User: How does a nanobody grip a surface where greasy side chains sit among charges and amides? The target is a DUF6566 family protein from Burkholderia gladioli, and the site spans a helix and a neighbouring loop.

Target sequence: MTMSLKTHVDEFEGCEITVKLTQFSHGGKWTVEVAVSQGERRFPPFVDRDHSYATEDEARNAGVQIGRNLIRGINGK

Starting nanobody: EVQLVESGGGVVQPGGSLRLSCAASGSTISSNVLAWYRQAPGKQRELVALILTSGNPLSADSVKGRFTISRVNAKDTVYLQMNSLRPEDTALYYCFMEREYRGKEEDYWGQGTLVTVSS

Predicted structure:
């Protein structure tokens, strides 16, 4: 079995979103882990344990949405 | 004008349940990001539950297995089912919606509904 790991970085409201995308087999589904940092402060990662995604793009979009909404809590928006 | 109005908050004993409602007016809720946040006195606001634009519902680890976000698009209403409530769940709960309108992202917040879990 060949596992793929991809990392996507996005910025939102002065924070950094790191989306880690894991595919356990070629052509298989993707899972998502999201971490948010604010400057040097890092927050515990959010792991989506309930969903897997058919494509890397779908997983990335999900991760970005999760990250933005974590930041909305942190920034009080 | 888009408005979100929360309801269903109240006082409940530990172990009890509540269902919060968030009625949207001036916009549909389908295909939008929908969320519940909470803020306890003296604490940072935190994400509780989220529906992605895909429709996938997620809950924060602190409430996973106890709280479930859902929606009924025909009623333009978002729900938060809260089970096995604990004193630390006491907070003001806010409904949130992000929509894309004419190529721009617009964020909407409700006024909040208070949940008190008596010790």
């Amino acid at each position: 079995m060949t596992m793929s790991l991809k990392t996507h970085v996005d910025e939102f409201e002065g924070c950094e979103i790191t989306v880690k995308l894991t595919q356990f087999s070629h052509g298989g589904k993707w899972t998502v882990e999201v971490a948010v940092s604010q400057g040097e402060r890092r927050f515990p990662p959010f792991v989506d344990r309930d969903h897997s995604y058919a494509t890397e793009d779908e997983a990335r979009n999900a991760g970005v949405q999760i990250g933005r909404n974590l930041i909305r809590g942190i920034n009080g928006k | 004008e888009v408005q979100l109005v929360e309801s269903g908050g109240g006082v409940v004993q530990p172990g009890g349940s509540l269902r919060l409602s968030c009625a949207a007016s001036g916009s549909t809720i389908s295909s939008n990001v929908l969320a519940w946040y909470r803020q306890a006195p003296g604490k940072q606001r935190e994400l509780v539950a989220l529906i992605l634009t895909s429709g996938n519902p997620l809950s924060a680890d602190s409430v996973k297995g106890r709280f479930t976000i859902s929606r009924v698009n025909a009623k333009d209403t978002v729900y938060l089912q809260m089970n096995s409530l604990r004193p630390e769940d006491t907070a003001l709960y806010y409904c949130f919606m992000e929509r894309e309108y004419r190529g721009k992202e617009e964020d909407y917040w409700g006024q909040g509904t208070l949940v008190t879990v008596s010790s």

Reply: It has to cover the nonpolar patches while giving polar groups partners. All structures and outcomes here are computed predictions, with no binding measurements behind them. Numbering is sequential along each chain, not by an antibody scheme, and residues are the nanobody's unless marked as the target's.

At the start, framework Tyr37 hydrogen-bonds to target Asn69, and CDR2 lies across the helix and loop. In CDR3, Glu98 and Asp107 pair with target Arg72, and Glu105 with target Arg68.

User: What does Asn56→Leu/Leu58→Asn/Asp107→Leu do?

Reply: It is expected to help, and becomes the working design. In CDR2, Leu56 keeps the contact with target His51 and adds target Tyr53. Asn58 stays against target Phe46, gives up target His51 and Ile66, and hydrogen-bonds to target Asp48. Leu107 only grazes target Arg72, while Glu105 switches to that arginine from target Arg68. Leucine beside rings and an amide beside an acid are plausible matches, but no single mutation can take the credit.

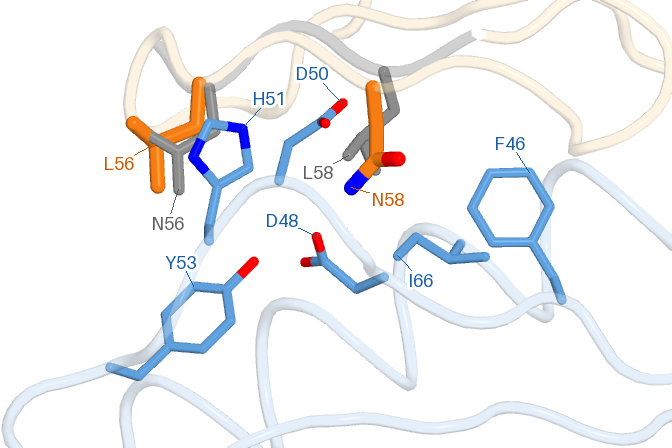
Leu58→Asn and Asn56→Leu, with old side chains gray, new ones orange, and target residues including Phe46, Asp48, His51 and Tyr53 blue. These views use one predicted model apiece and draw its polar contacts as dashes; a bond that most other predictions lack is treated as absent in the text.

User: And Val33→Ala/Glu98→Asn on that working design?

Reply: It is far inferior by the score. Val33 in CDR1 brushes target Gln65 and Asn69, and Glu98 pairs with target Arg72. Losing that charge may matter, but the variant has no reliable placement to inspect.

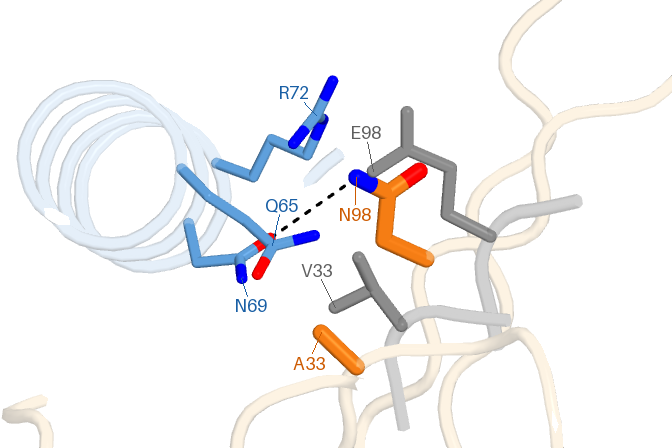
Glu98→Asn and Val33→Ala near target Gln65, Asn69 and Arg72.

User: What about Val33→Gln/Pro57→Asn/Ser59→Ile?

Reply: This is expected to hurt badly, and no convincing complex emerges. Pro57 makes a backbone hydrogen bond to target His51, while Val33 and Ser59 only skim the target. Proline's rigidity may help shape CDR2, though its role is not isolated.

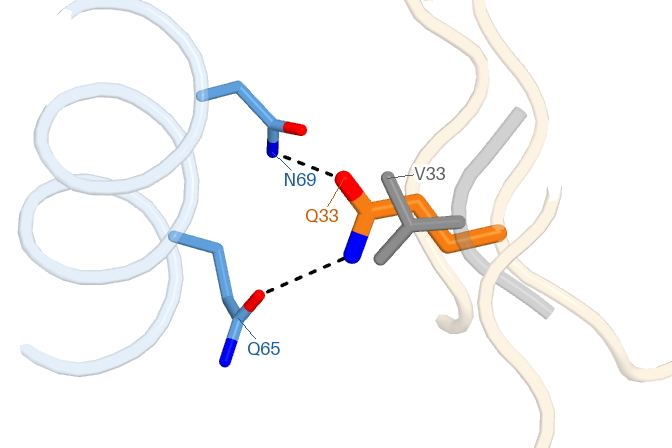
Val33→Gln beside target Gln65 and Asn69.

User: How does Val33→Leu/Leu56→Tyr/Glu105→Ala fare?

Reply: By the score it is far inferior. It enlarges Val33, replaces the leucine lying against target His51 and Tyr53, and removes an acid paired with target Arg72. With the placement uncertain, contacts cannot show which matters.

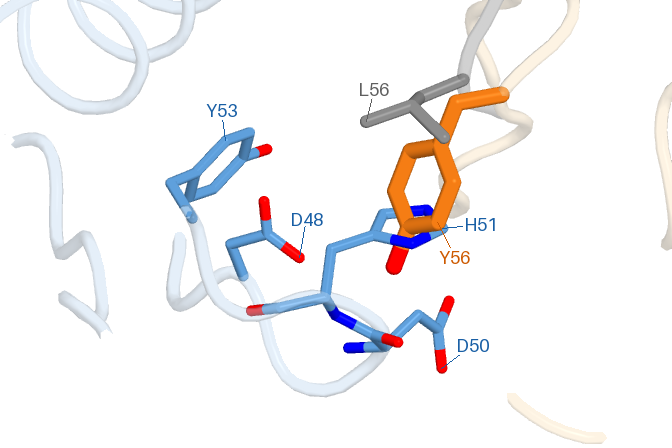
Leu56→Tyr, overlaid on the earlier pose, near target His51 and Tyr53.

User: Leu50→Val/Leu52→Phe/Pro57→Asn?

Reply: It is expected to hurt greatly, leaving no dependable pose. Leu50 rests on target Ile66 and Asn69, and Leu52 on target Ala62 and Gln65. Shortening one and enlarging the other may spoil the fit to the helix, though the proline also goes.

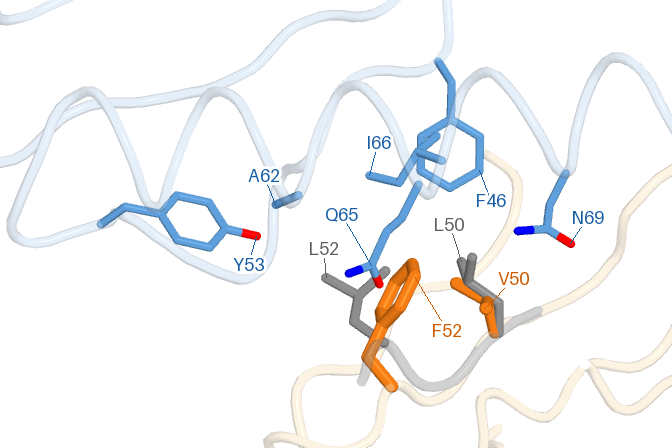
Leu52→Phe and Leu50→Val, overlaid on the earlier pose, near target Ala62, Gln65, Ile66 and Asn69.

User: What happens with Pro57→Gln/Phe96→Tyr?

Reply: The variant is far inferior by the score and cannot be placed with confidence. It replaces the proline bonded to target His51 and adds a hydroxyl to the CDR3 ring lying against target Arg72. Either could be responsible.

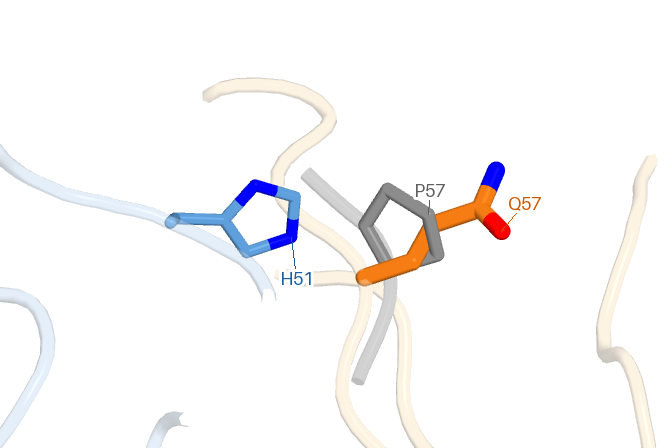
Pro57→Gln, overlaid on the earlier pose, beside target His51.

User: And Leu52→Ile/Asn58→Gln/Leu107→Ile?

Reply: These mutations are expected to hurt severely. Isoleucine branches closer to the backbone, and glutamine lengthens the side chain that meets target Asp48. Shape may therefore matter even when chemistry is conserved, but the new contacts are unresolved.

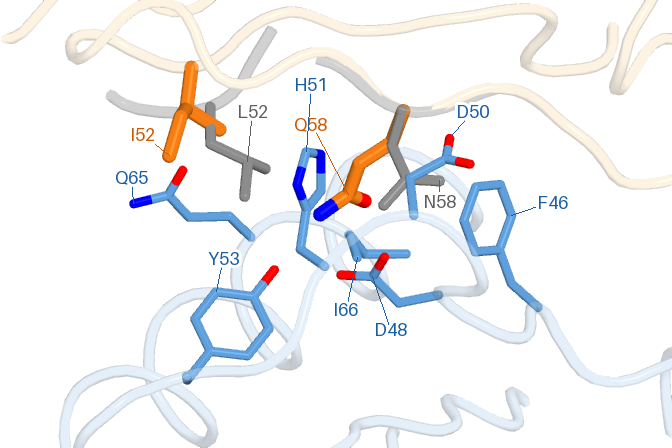
Asn58→Gln and Leu52→Ile, overlaid on the earlier pose, near target Phe46, Asp48 and Gln65.

User: What of Asn58→Ser/Glu105→Asp?

Reply: It is far inferior by the score. Ser58 still touches target Phe46 and hydrogen-bonds to target Asp48. Asp105 loses the salt bridge to target Arg72 and finds no steady partner. Its shorter reach may contribute, but the contacts do not fully explain so large a drop.

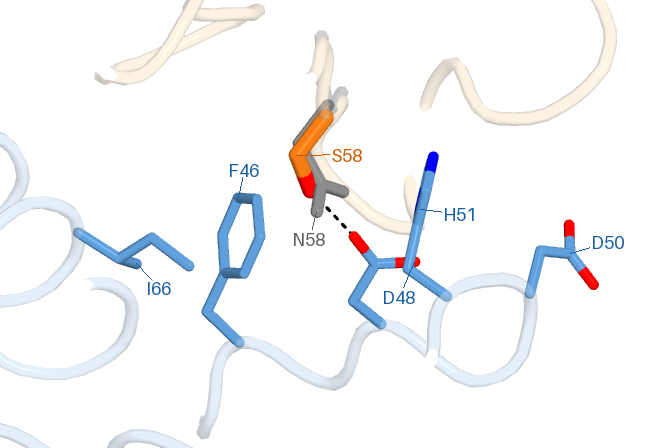
Asn58→Ser beside target Phe46 and Asp48.

User: Leu56→Gly/Asn58→His/Leu107→Ser?

Reply: This is expected to hurt a great deal, with no trustworthy pose. Glycine removes the side chain covering target His51 and Tyr53, histidine puts a ring where an amide meets target Asp48, and serine replaces a marginal contact. The CDR2 changes are plausible causes.

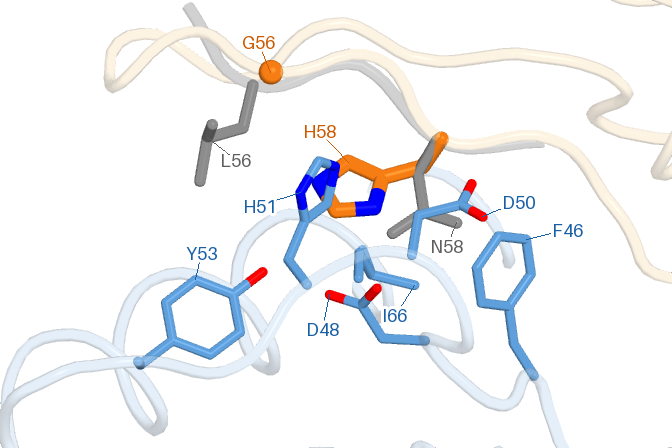
Asn58→His and Leu56→Gly, overlaid on the earlier pose, near target Asp48, His51 and Tyr53.

User: How about Leu50→Ile/Leu52→Met/Thr53→Ala?

Reply: It is far inferior by the score, and its placement is unclear. Thr53 hydrogen-bonds to target Gln65 through both backbone and side chain. Alanine lacks the hydroxyl, and both leucines facing the helix change shape, so several losses may combine.

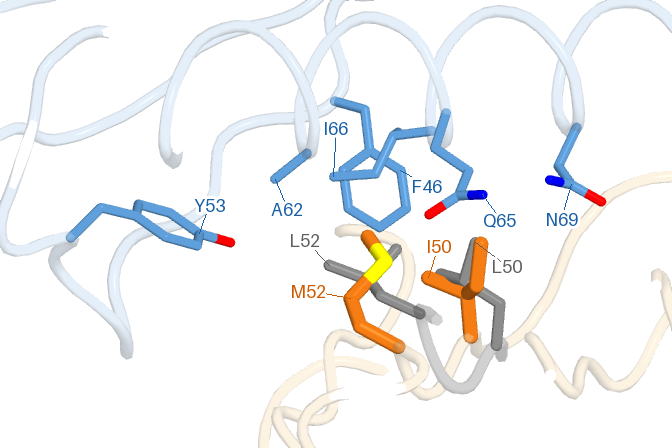
Leu52→Met and Leu50→Ile near target Ala62, Gln65, Ile66 and Asn69.

User: And Val33→Asn/Leu107→Asp?

Reply: The pair is expected to hurt badly, and yields no credible complex. Asp107 pairs with target Arg72 in the starting design, so suspicion falls more on the polar replacement for Val33, beside target Gln65 and Asn69.

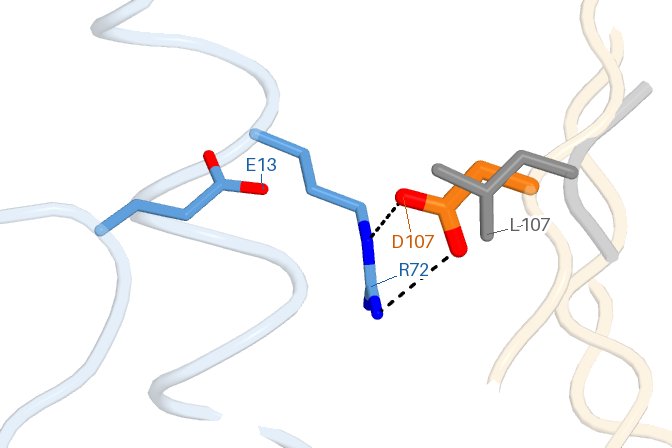
Leu107→Asp near target Glu13 and Arg72.

User: What does Asn58→Leu/Leu107→Asp give?

Reply: It is inferior by the score. Both starting residues recover their contacts, including the salt bridge from Asp107 to target Arg72. However, the hydrogen bond to target Asp48 goes, Pro57 loses its bond to target His51, and Lys64 leaves target Arg49 and Asp50. That network along the loop seems worth more than the restored contacts.

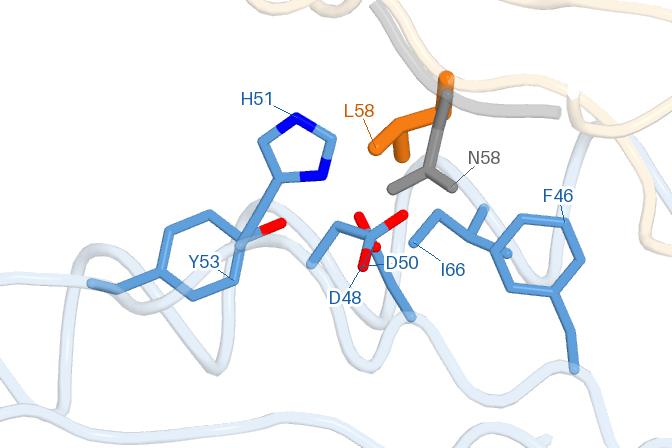
Asn58→Leu among target Phe46, Asp48, His51 and Ile66.

User: What about Glu105→Leu/Leu107→Val?

Reply: It is superior by the score and becomes the working design. Position 105 trades its salt bridge with target Arg72 for packing against target Arg68, while Val107, like leucine, only grazes target Arg72. Glu98 now pairs with both arginines, Val33 settles against target Gln65, and Leu50 loses target Asn69. Arginine has a nonpolar stem, so one acid with a greasy neighbour may suit this patch, though the two mutations are not separated.

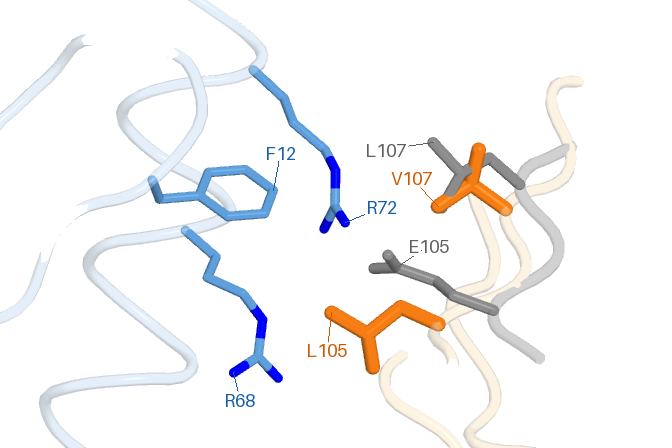
Glu105→Leu and Leu107→Val near target Phe12, Arg68 and Arg72.

User: From there, Thr53→Tyr/Val107→Tyr?

Reply: It is expected to hurt greatly, and the nanobody docks differently. Its Tyr53 abandons target Gln65 for target Thr18, Lys20, Ala35 and Pro45, with a backbone hydrogen bond to target Glu33. Tyr107 has no steady contact. The original arrangement may depend on threonine's fit.

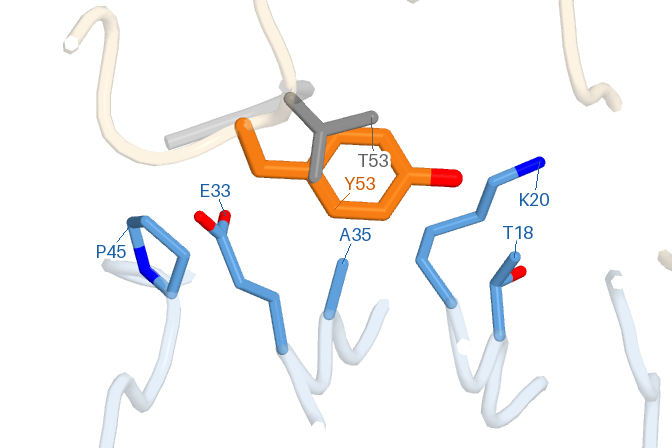
Thr53→Tyr, with the earlier binder overlaid on this variant's pose, near target Thr18, Lys20, Glu33, Ala35 and Pro45.

User: And Thr53→Ser/Phe96→Tyr?

Reply: By the score it is far inferior, again in a different pose. Ser53 bonds to target Glu33 instead of target Gln65, and Tyr96 loses target Arg72. Threonine's methyl group may matter, but Phe96→Tyr also appears in an earlier poor variant.

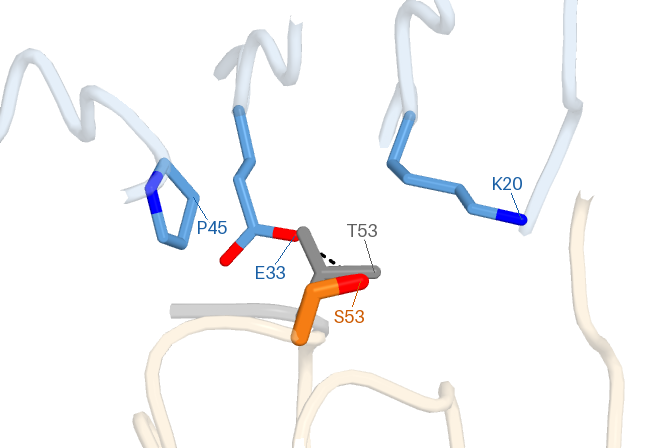
Thr53→Ser, with the earlier binder overlaid on this variant's pose, near target Lys20, Glu33 and Pro45.

User: How does Leu56→Thr/Asn58→Leu/Glu98→Phe do?

Reply: It is expected to hurt severely. Thr56 keeps target His51 but loses target Tyr53, and Leu58 swaps its hydrogen bond for wider packing. Phe98 lies against target Phe12, Arg68 and Arg72 but cannot form salt bridges. The nanobody shifts, and Gln44 lets go of target Ile74. The added packing apparently fails to repay these losses.

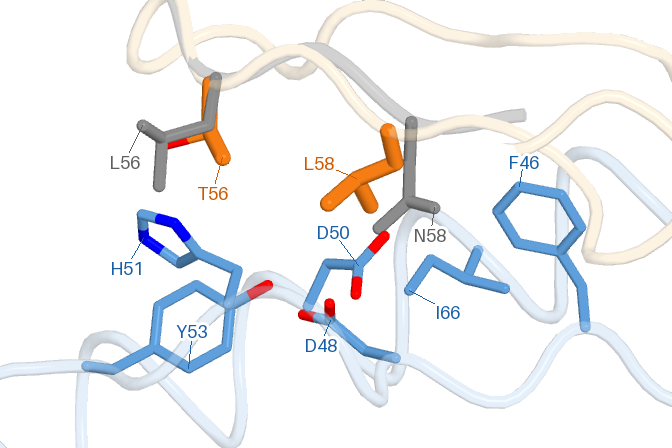
Asn58→Leu and Leu56→Thr near target Phe46, Asp48, His51 and Tyr53.

User: Leu56→Tyr/Glu98→Tyr?

Reply: It is far inferior by the score, with no reliable pose. Tyr98 removes the charge serving target Arg68 and Arg72, and Tyr56 may crowd target His51 and Tyr53. Either could contribute.

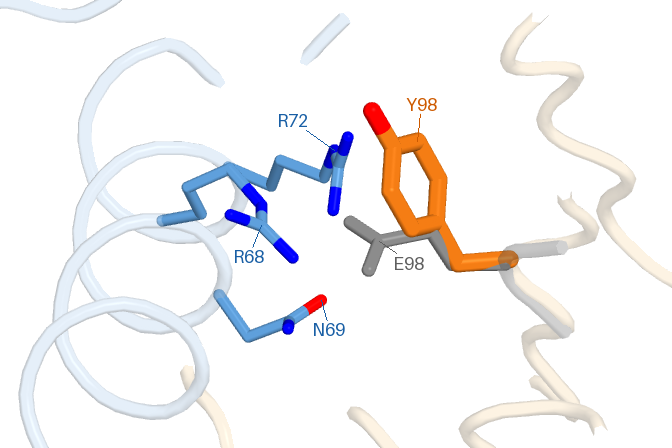
Glu98→Tyr, overlaid on the earlier pose, near target Arg68, Asn69 and Arg72.

User: Which design is best overall?

Reply: The one carrying Asn56→Leu/Leu58→Asn/Glu105→Leu/Asp107→Val. It is superior to the start by the score, and its interface is predicted with confidence.

Final sequence: EVQLVESGGGVVQPGGSLRLSCAASGSTISSNVLAWYRQAPGKQRELVALILTSGLPNSADSVKGRFTISRVNAKDTVYLQMNSLRPEDTALYYCFMEREYRGKLEVYWGQGTLVTVSS

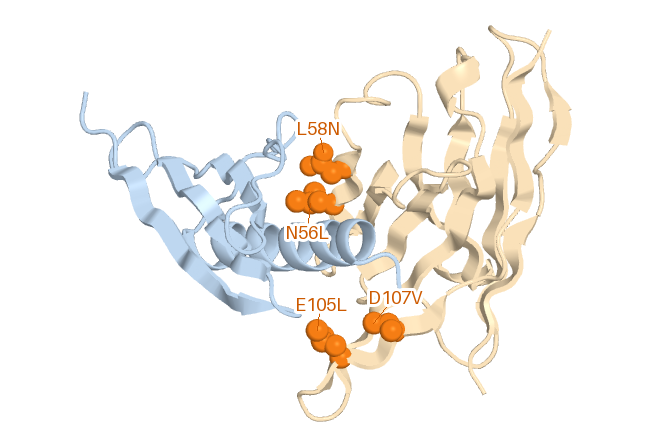
The final complex, with the target pale blue, the binder pale orange, and side chains that differ from the start as orange spheres.

User: So what does this target want from a binder?

Reply: Along the helix, the predictions favor nonpolar Val33, Leu47, Leu50 and Leu52, with Thr53 bonding to target Gln65 and Tyr37 to target Asn69. Gln44 and Arg45 hold the backbone near the target's C terminus, although no variant tests the framework.

At the loop, they favor Leu56 against target His51 and Tyr53, a rigid Pro57, and a short amide at 58 for target Asp48, with Asp61 and Lys64 pairing with target Arg49 and Asp50. Around target Arg68 and Arg72, they favor an acid at 98, flanked by nonpolar Phe96 and Leu105. Position 107 needs no salt bridge.

They disfavor variants that remove the charge at 98, replace Val33, Thr53 or Pro57, reshape the CDR2 leucines, or add a hydroxyl at 96. Because every variant combines mutations, these warnings apply more firmly to the combinations than to any single residue.